The target is endoribonuclease L-PSP from Methanoculleus.

Target sequence: MSGQIGLDPATGTLLDTVEGEARQAMENPWAVLLEAGLDFSDAVQTRIYLPDLANFETVNAVYAAYFEEPFPVRSTVEISALPRGARVEIEMIARVR

Starting binder sequence: EREIYIFVTDNNKVGLLVSDDDDDDFNRIYYLDYENKKLVSPDGETKELSDEDWEILEKIVEKLEKKGLPIYPYE

Computed backbone of the complex, before any changes:
């Protein structure tokens, strides 16, 4: 398993809405990049895992708000399930050197 | 030329990816051997870094470790 779910780091629980989960799924890796001295502008690839592609437009709208051109390469993968009933998972690769 | 990337997930997992050449081997995953200043692959292959590259990576790792974000092997 390569990615994890959009848990609220303070509570360890999923947010109530798909939109909320997607925001947390973006913000958790963002915080890690910032701690490393990087930012989303250093992101070269993202991968979004969705158990239900009906949520694609909602998740995509959340995702797009965090980036400005040029965007990283994005792929979206439909999967059967995520742990704890999560509705979205996001992974990122960012360039260091 | 060598390129260094970090892989991050939405649950604070951090991994290291290194490209050794231009043949698109993003899938080669390494983790750090701090004491020996080497990258170690899951199958035990090791790779030394230049002093310059190591210094960059060490600063990143130090910042992440202070926040409780150790680099994990990618699985």
């Amino acid at each position: 398993m390569s990615g994890q779910i959009g848990l609220d780091p303070a509570t360890g629980t999923l947010l109530d809405t798909v939109e909320g989960e997607a925001r947390q799924a973006m913000e958790n890796p963002w915080a890690v990049l910032l701690e490393a001295g990087l930012d989303f502008s250093d992101a070269v690839q993202t991968r979004i895992y969705l158990p239900d592609l009906a949520n694609f437009e909602t998740v995509n709208a959340v995702y797009a708000a965090y980036f400005e051109e040029p965007f990283p390469v994005r792929s979206t993968v439909e999967i059967s399930a995520l742990p704890r009933g999560a509705r979205v998972e996001i992974e990122m690769i960012a360039r260091v050197r | 030329e060598r390129e260094i990337y970090i892989f991050v997930t939405d649950n604070n997992k951090v991994g290291l990816l290194v490209s050794d050449d231009d043949d698109d081997d993003f899938n080669r995953i390494y983790y750090l051997d701090y004491e020996n200043k080497k990258l170690v692959s899951p199958d035990g292959e090791t790779k030394e870094l230049s002093d310059e590259d190591w210094e960059i990576l060490e600063k990143i790792v130090e910042k992440l470790e202070k926040k409780g974000l150790p680099i994990y092997p990618y699985e």

Nothing here is measured: every structure and every effect on binding is a model's prediction.

The binder's N12, on strand 2, grazes target N28 and V32, and its loop residue L69 rests on V32. Is the N12->L, L69->E variant a stronger or weaker binder than the starting design, our baseline?

Prediction: Weaker, so the baseline stays. No reliable bound structure emerges, though a charge beside the hydrophobic V32 may be costly.

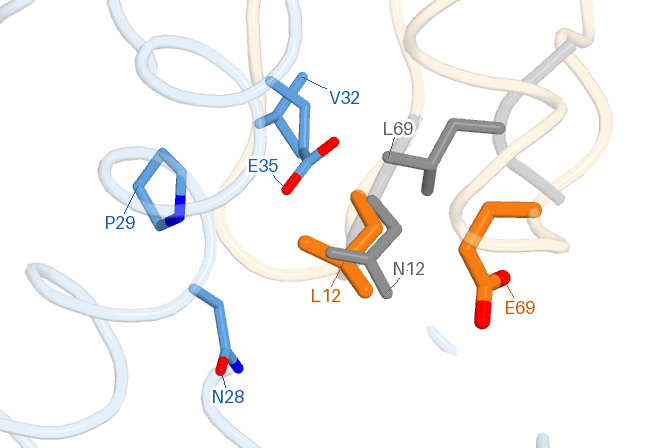
N12->L and L69->E near target N28, V32 and E35, with old side chains gray, new ones orange and target residues blue. The close-ups each come from a single predicted structure, whose polar contacts are dashed; a bond that most other predictions lack is treated as absent in the text.

Binder T9, on strand 1, touches target E91, while K67 on the binder's helix touches target E35. Following T9->N and K67->E, how does binding compare with the baseline?

Prediction: It is far worse, and both mutations are dropped. The binder cannot be placed with confidence, so repulsion between its E67 and target E35 is only a possible cause.

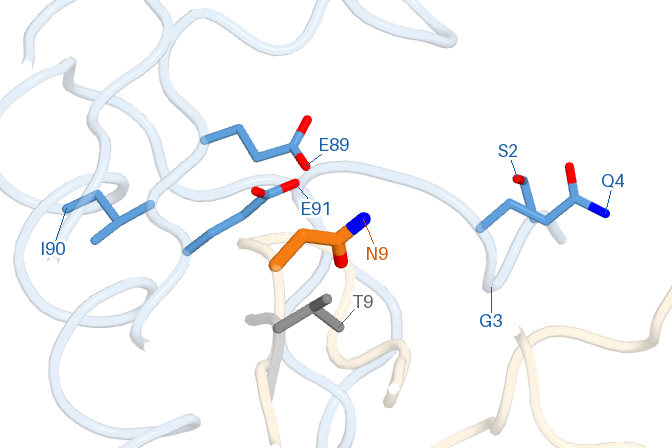
T9->N near target Q4, E89 and E91.

The binder's loop residue D10 contacts target I5, A25, P29 and E89 and hydrogen-bonds with G6, N28 and I90. Its helical K63 brushes target E35. Do D10->S and K63->R tend to improve or spoil binding?

Prediction: They tend to improve it, giving a new baseline. S10 keeps the backbone bonds to target N28 and I90, lies against A25 and I90, and adds a hydrogen bond to the I90 backbone. R63 only skims target E35, A36 and G37. A small hydroxyl may suit the site near acidic E89, but neither mutation is tested alone.

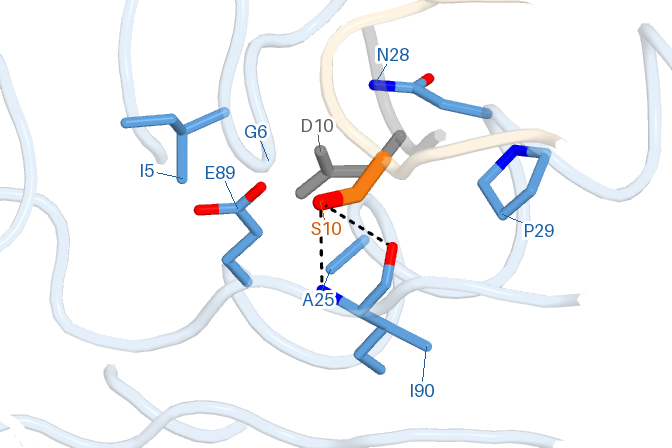
D10->S among target A25, N28, E89 and I90.

On binder strand 1, E3 forms a salt bridge with target R95, and T9 meets target E91. Is the E3->W, T9->W variant stronger or weaker than the baseline?

Prediction: Weaker, and it is set aside. W3 lies on target R95 and R97, and W9 on target Q4 and E91. The salt bridge goes, and binder V8 and S10 lose their packing against target M92 and A25, respectively, suggesting that bulky rings unsettle the strand.

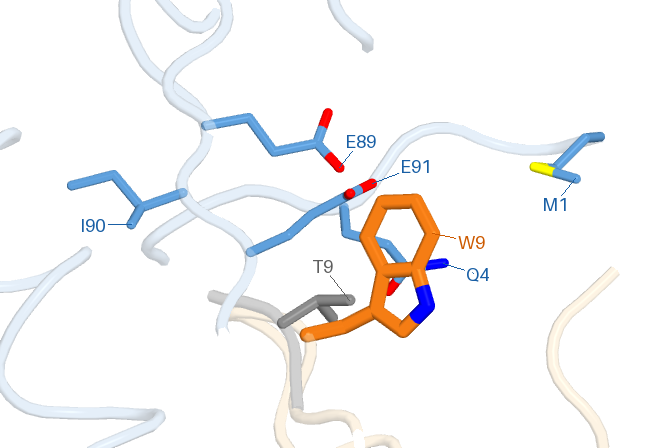
T9->W beside target Q4 and E91.

Binder F7, on strand 1, touches target E91, and L17, on strand 2, touches target I93. After F7->I and L17->Y, how does the binder compare with the baseline?

Prediction: It binds comparably, so the baseline stands. I7 reaches both E91 and I93, while Y17 has no lasting target contact. The gain and loss may cancel.

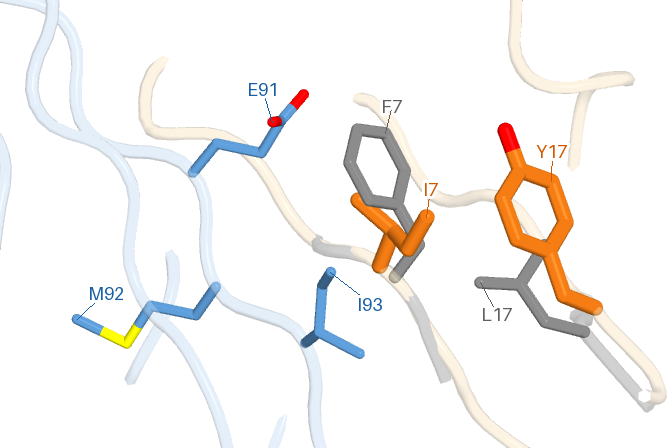
F7->I and L17->Y near target E91, M92 and I93.

Does E3->N, which replaces the binder's salt-bridge partner for target R95, tend to improve or spoil binding?

Prediction: It tends to improve it and is carried forward. N3 hydrogen-bonds to R95, and binder E52 gains a salt bridge with target R97. A short polar side chain may satisfy R95 while letting nearby groups settle more favorably.

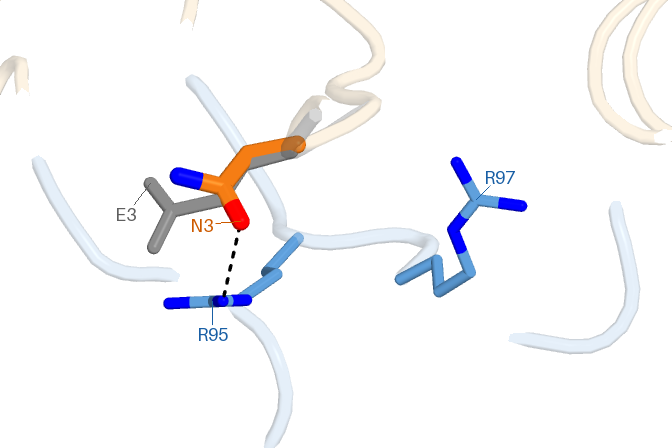
E3->N beside target R95 and R97.

In a binder loop, N11 makes only glancing contact with target E89. Is the N11->R variant a stronger or weaker binder than the baseline?

Prediction: Neither, it is about on par and is not kept. R11 meets target I5 and forms a salt bridge with E89. The cost of immobilizing and desolvating arginine may offset that attraction.

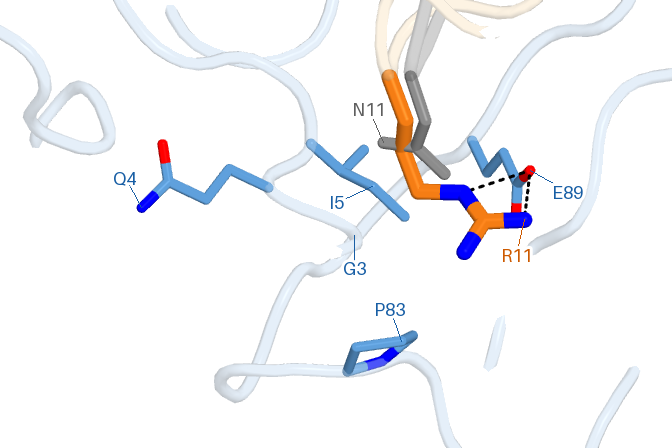
N11->R near target Q4, I5 and E89.

Binder I6, on strand 1, pairs its backbone with target A94 and nestles against A94 and V96. Following I6->L, how does binding compare with the baseline?

Prediction: It is worse, so I6 stays. L6 retains the backbone bond but trades its packing partners for target L38. Since both side chains are hydrophobic, leucine's particular shape is the likely problem.

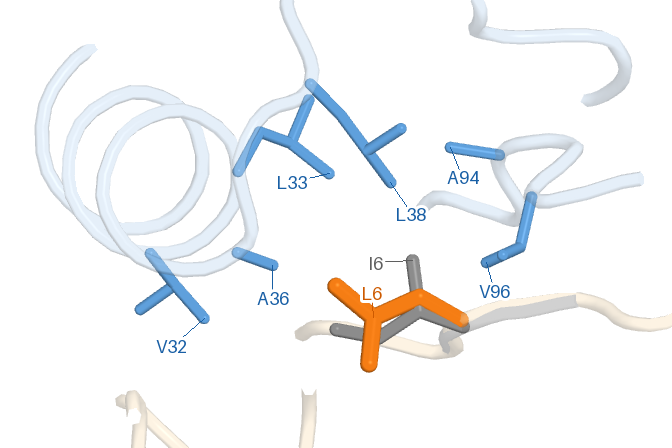
I6->L among target L38, A94 and V96.

On the same strand, binder I4 has backbone bonds and packing with target V96 and R97, while I6 sits against A94 and V96. Would I4->F with I6->A improve or spoil binding?

Prediction: The pair spoils it badly and is discarded. F4 holds only V96, and A6 keeps just its backbone bond to A94. Binder R2, E52 and D53 all lose their bonds to target R97. New polar links to target R95, A36 and E35 apparently cannot make up for the lost packing and the release of R97.

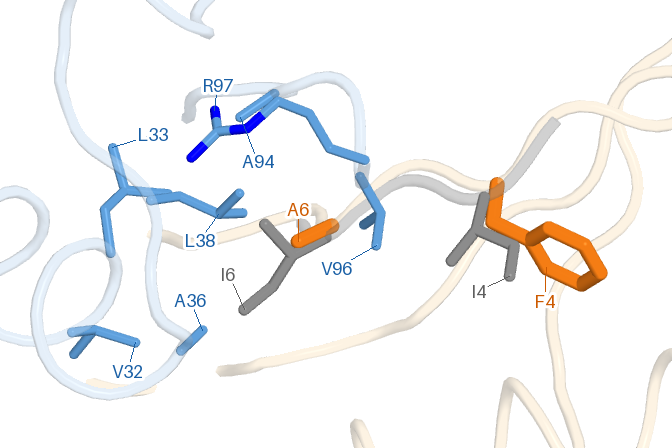
I4->F and I6->A near target A94, V96 and R97.

Binder N11 grazes target E89, and the binder's helical D53 forms a salt bridge with target R97. Is the N11->R, D53->E variant stronger or weaker than the baseline?

Prediction: Stronger, and it becomes the baseline. R11 contacts target Q4 and I5 and pairs with the charge of E89, while E53 scarcely reaches R97. As N11->R alone makes little difference, E53 seems to matter, alone or in combination, but the contacts do not explain how.

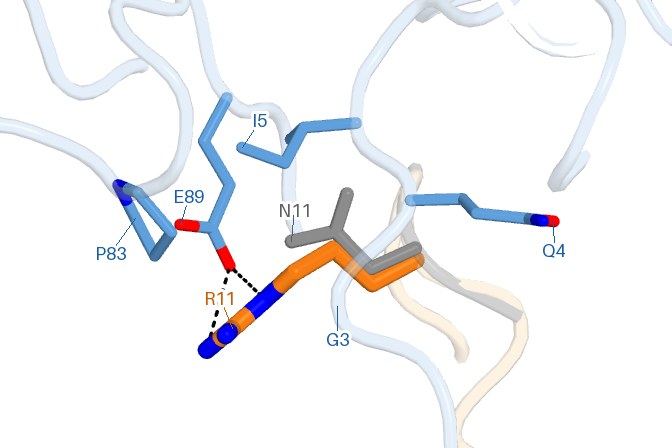
N11->R with target Q4, I5, P83 and E89.

Binder R63 hydrogen-bonds to the backbone of target E35, whereas the binder's loop residue Y72 has no stable target contact. With R63->H and Y72->W, how does the binder compare with the baseline?

Prediction: It binds comparably, and neither mutation is retained. H63 makes the same hydrogen bond and W72 remains unengaged, which probably explains the small effect.

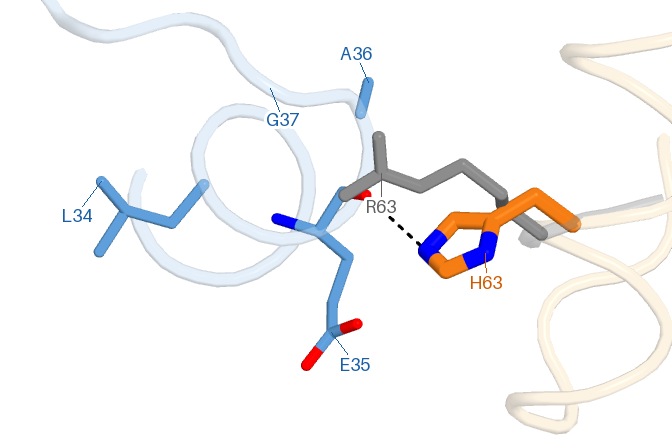
R63->H near target E35, A36 and G37.

Binder I4 lies against target V96 and R97, and I6 against A94 and V96. Do I4->A and I6->V tend to help or harm binding?

Prediction: They seem to do neither, leaving the baseline unchanged. A4 holds V96 but releases R97, and the binder's first three residues lose their bonds to target R95 and R97. V6 keeps its backbone bond and reaches target L33 and L38, hydrophobic contacts that may compensate.

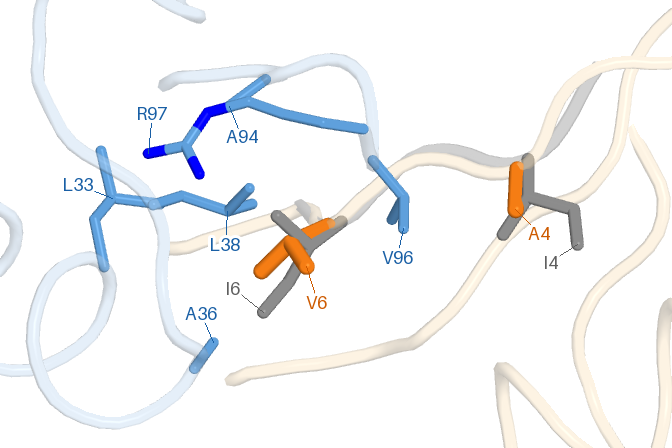
I4->A and I6->V near target L33, L38, V96 and R97.

Binder I6 touches target A94 and V96, while binder Y72 has no steady partner on the target. Is the I6->M, Y72->V variant stronger or weaker than the baseline?

Prediction: About on par, so it is not adopted. M6 preserves the backbone bond and spreads across target V32, L33, A36 and L38, while V72 stays unengaged. Flexible methionine may find enough new packing to replace what it gives up.

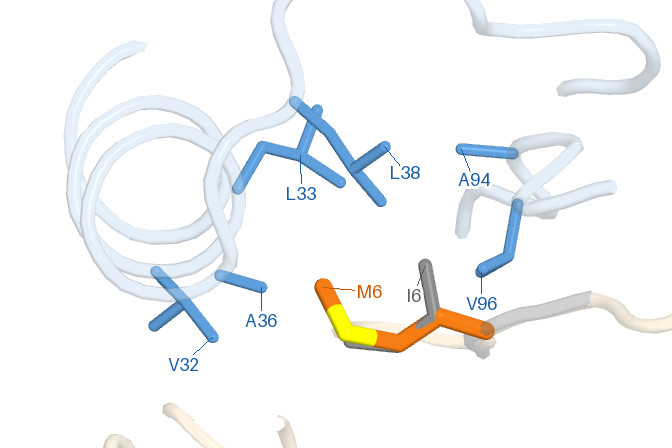
I6->M among target V32, L33, A36 and L38.

On binder strand 2, N12 brushes target N28, P29 and V32, and G15 makes no lasting target contact. Following N12->K and G15->R, how does binding compare with the baseline?

Prediction: It is better, and both mutations join the baseline. K12 settles against N28 and V32, although binder V14 leaves V32. R15 has no steady target contact, but binder D24 gains a salt bridge with target R95. Lysine's hydrocarbon stem may suit V32, and R15 may act indirectly, but their contributions cannot be separated.

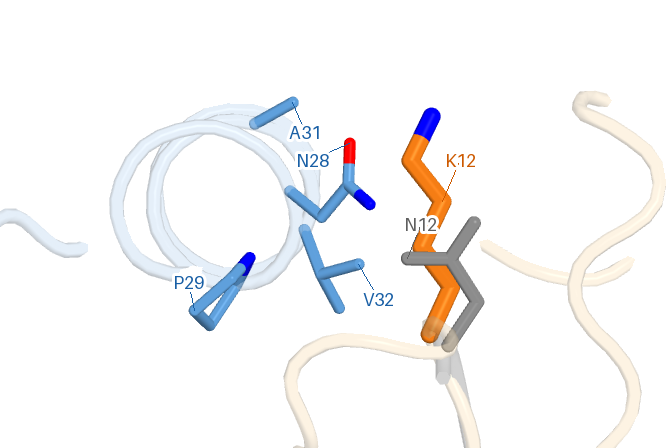
N12->K beside target N28, P29 and V32.

Binder N3 hydrogen-bonds to target R95, and binder R11 now only skims target P83 and E89. Are N3->V and R11->F likely to improve or spoil binding?

Prediction: They tend to spoil it and are dropped. V3 touches R95 without a hydrogen bond, and F11 lies on E89. Binder D24 loses its salt bridge, and binder F26 leaves target Q45 and I93. Nonpolar side chains may be poor partners for the charged R95 and E89.

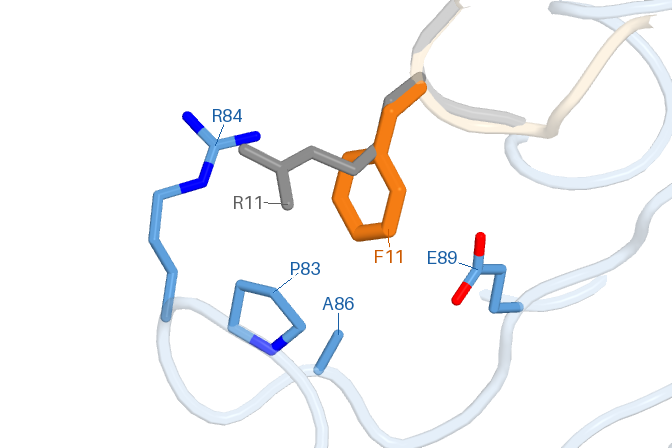
R11->F near target P83, R84 and E89.

Binder N3 bonds to target R95, and the binder's loop residue F26 covers target V44, Q45 and I93. Is the N3->D, F26->L variant stronger or weaker than the baseline?

Prediction: Neither, so the baseline holds. D3 forms a salt bridge with R95 as binder D24 loses its own, and L26 still touches Q45 and I93. The exchange appears roughly even.

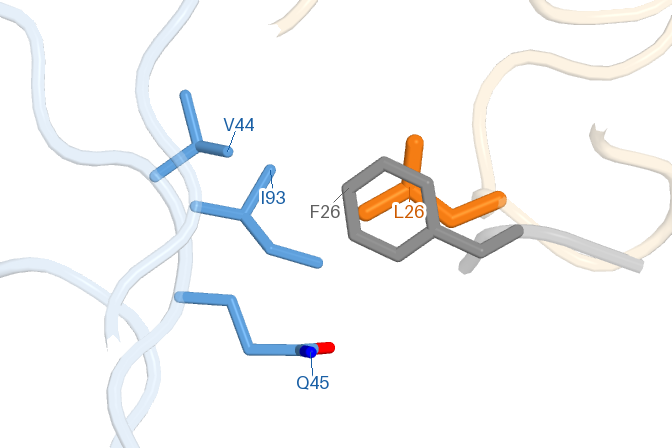
F26->L near target V44, Q45 and I93.

The best design overall carries E3->N, D10->S, N11->R, N12->K, G15->R, D53->E and K63->R. It is predicted to bind far better than the starting design, with a confidently modelled interface.

Final binder sequence: ERNIYIFVTSRKKVRLLVSDDDDDDFNRIYYLDYENKKLVSPDGETKELSDEEWEILEKIVERLEKKGLPIYPYE

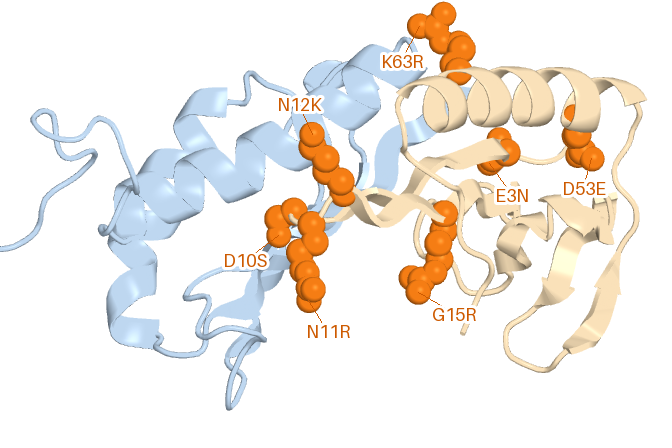
The final complex, with the target pale blue, the binder pale orange and side chains that differ from the start as orange spheres.

The predictions favor a binder strand whose positions 4, 6, 8 and 10 pair backbones with target V96, A94, M92 and I90. Aliphatic side chains suit 4, 6 and 8, and shape matters at 6: isoleucine is preferred to leucine, while valine and methionine are tolerated alongside other mutations. Position 3 favors a short polar partner for target R95. Around the strand, binder F26 covers target I93, binder I60, L64 and L69 add hydrophobic packing, and binder D24, E1 and E52 meet target R95 or R97 with acidic groups.

Serine at 10, arginine at 11 and lysine at 12 are also favored, though each gain comes with a second mutation. The predictions argue against pairing bulky or nonpolar replacements at 3 with those at 9 or 11, and against combining an aromatic residue at 4 with alanine at 6. More tentatively, they discourage acidic side chains facing target V32 and E35.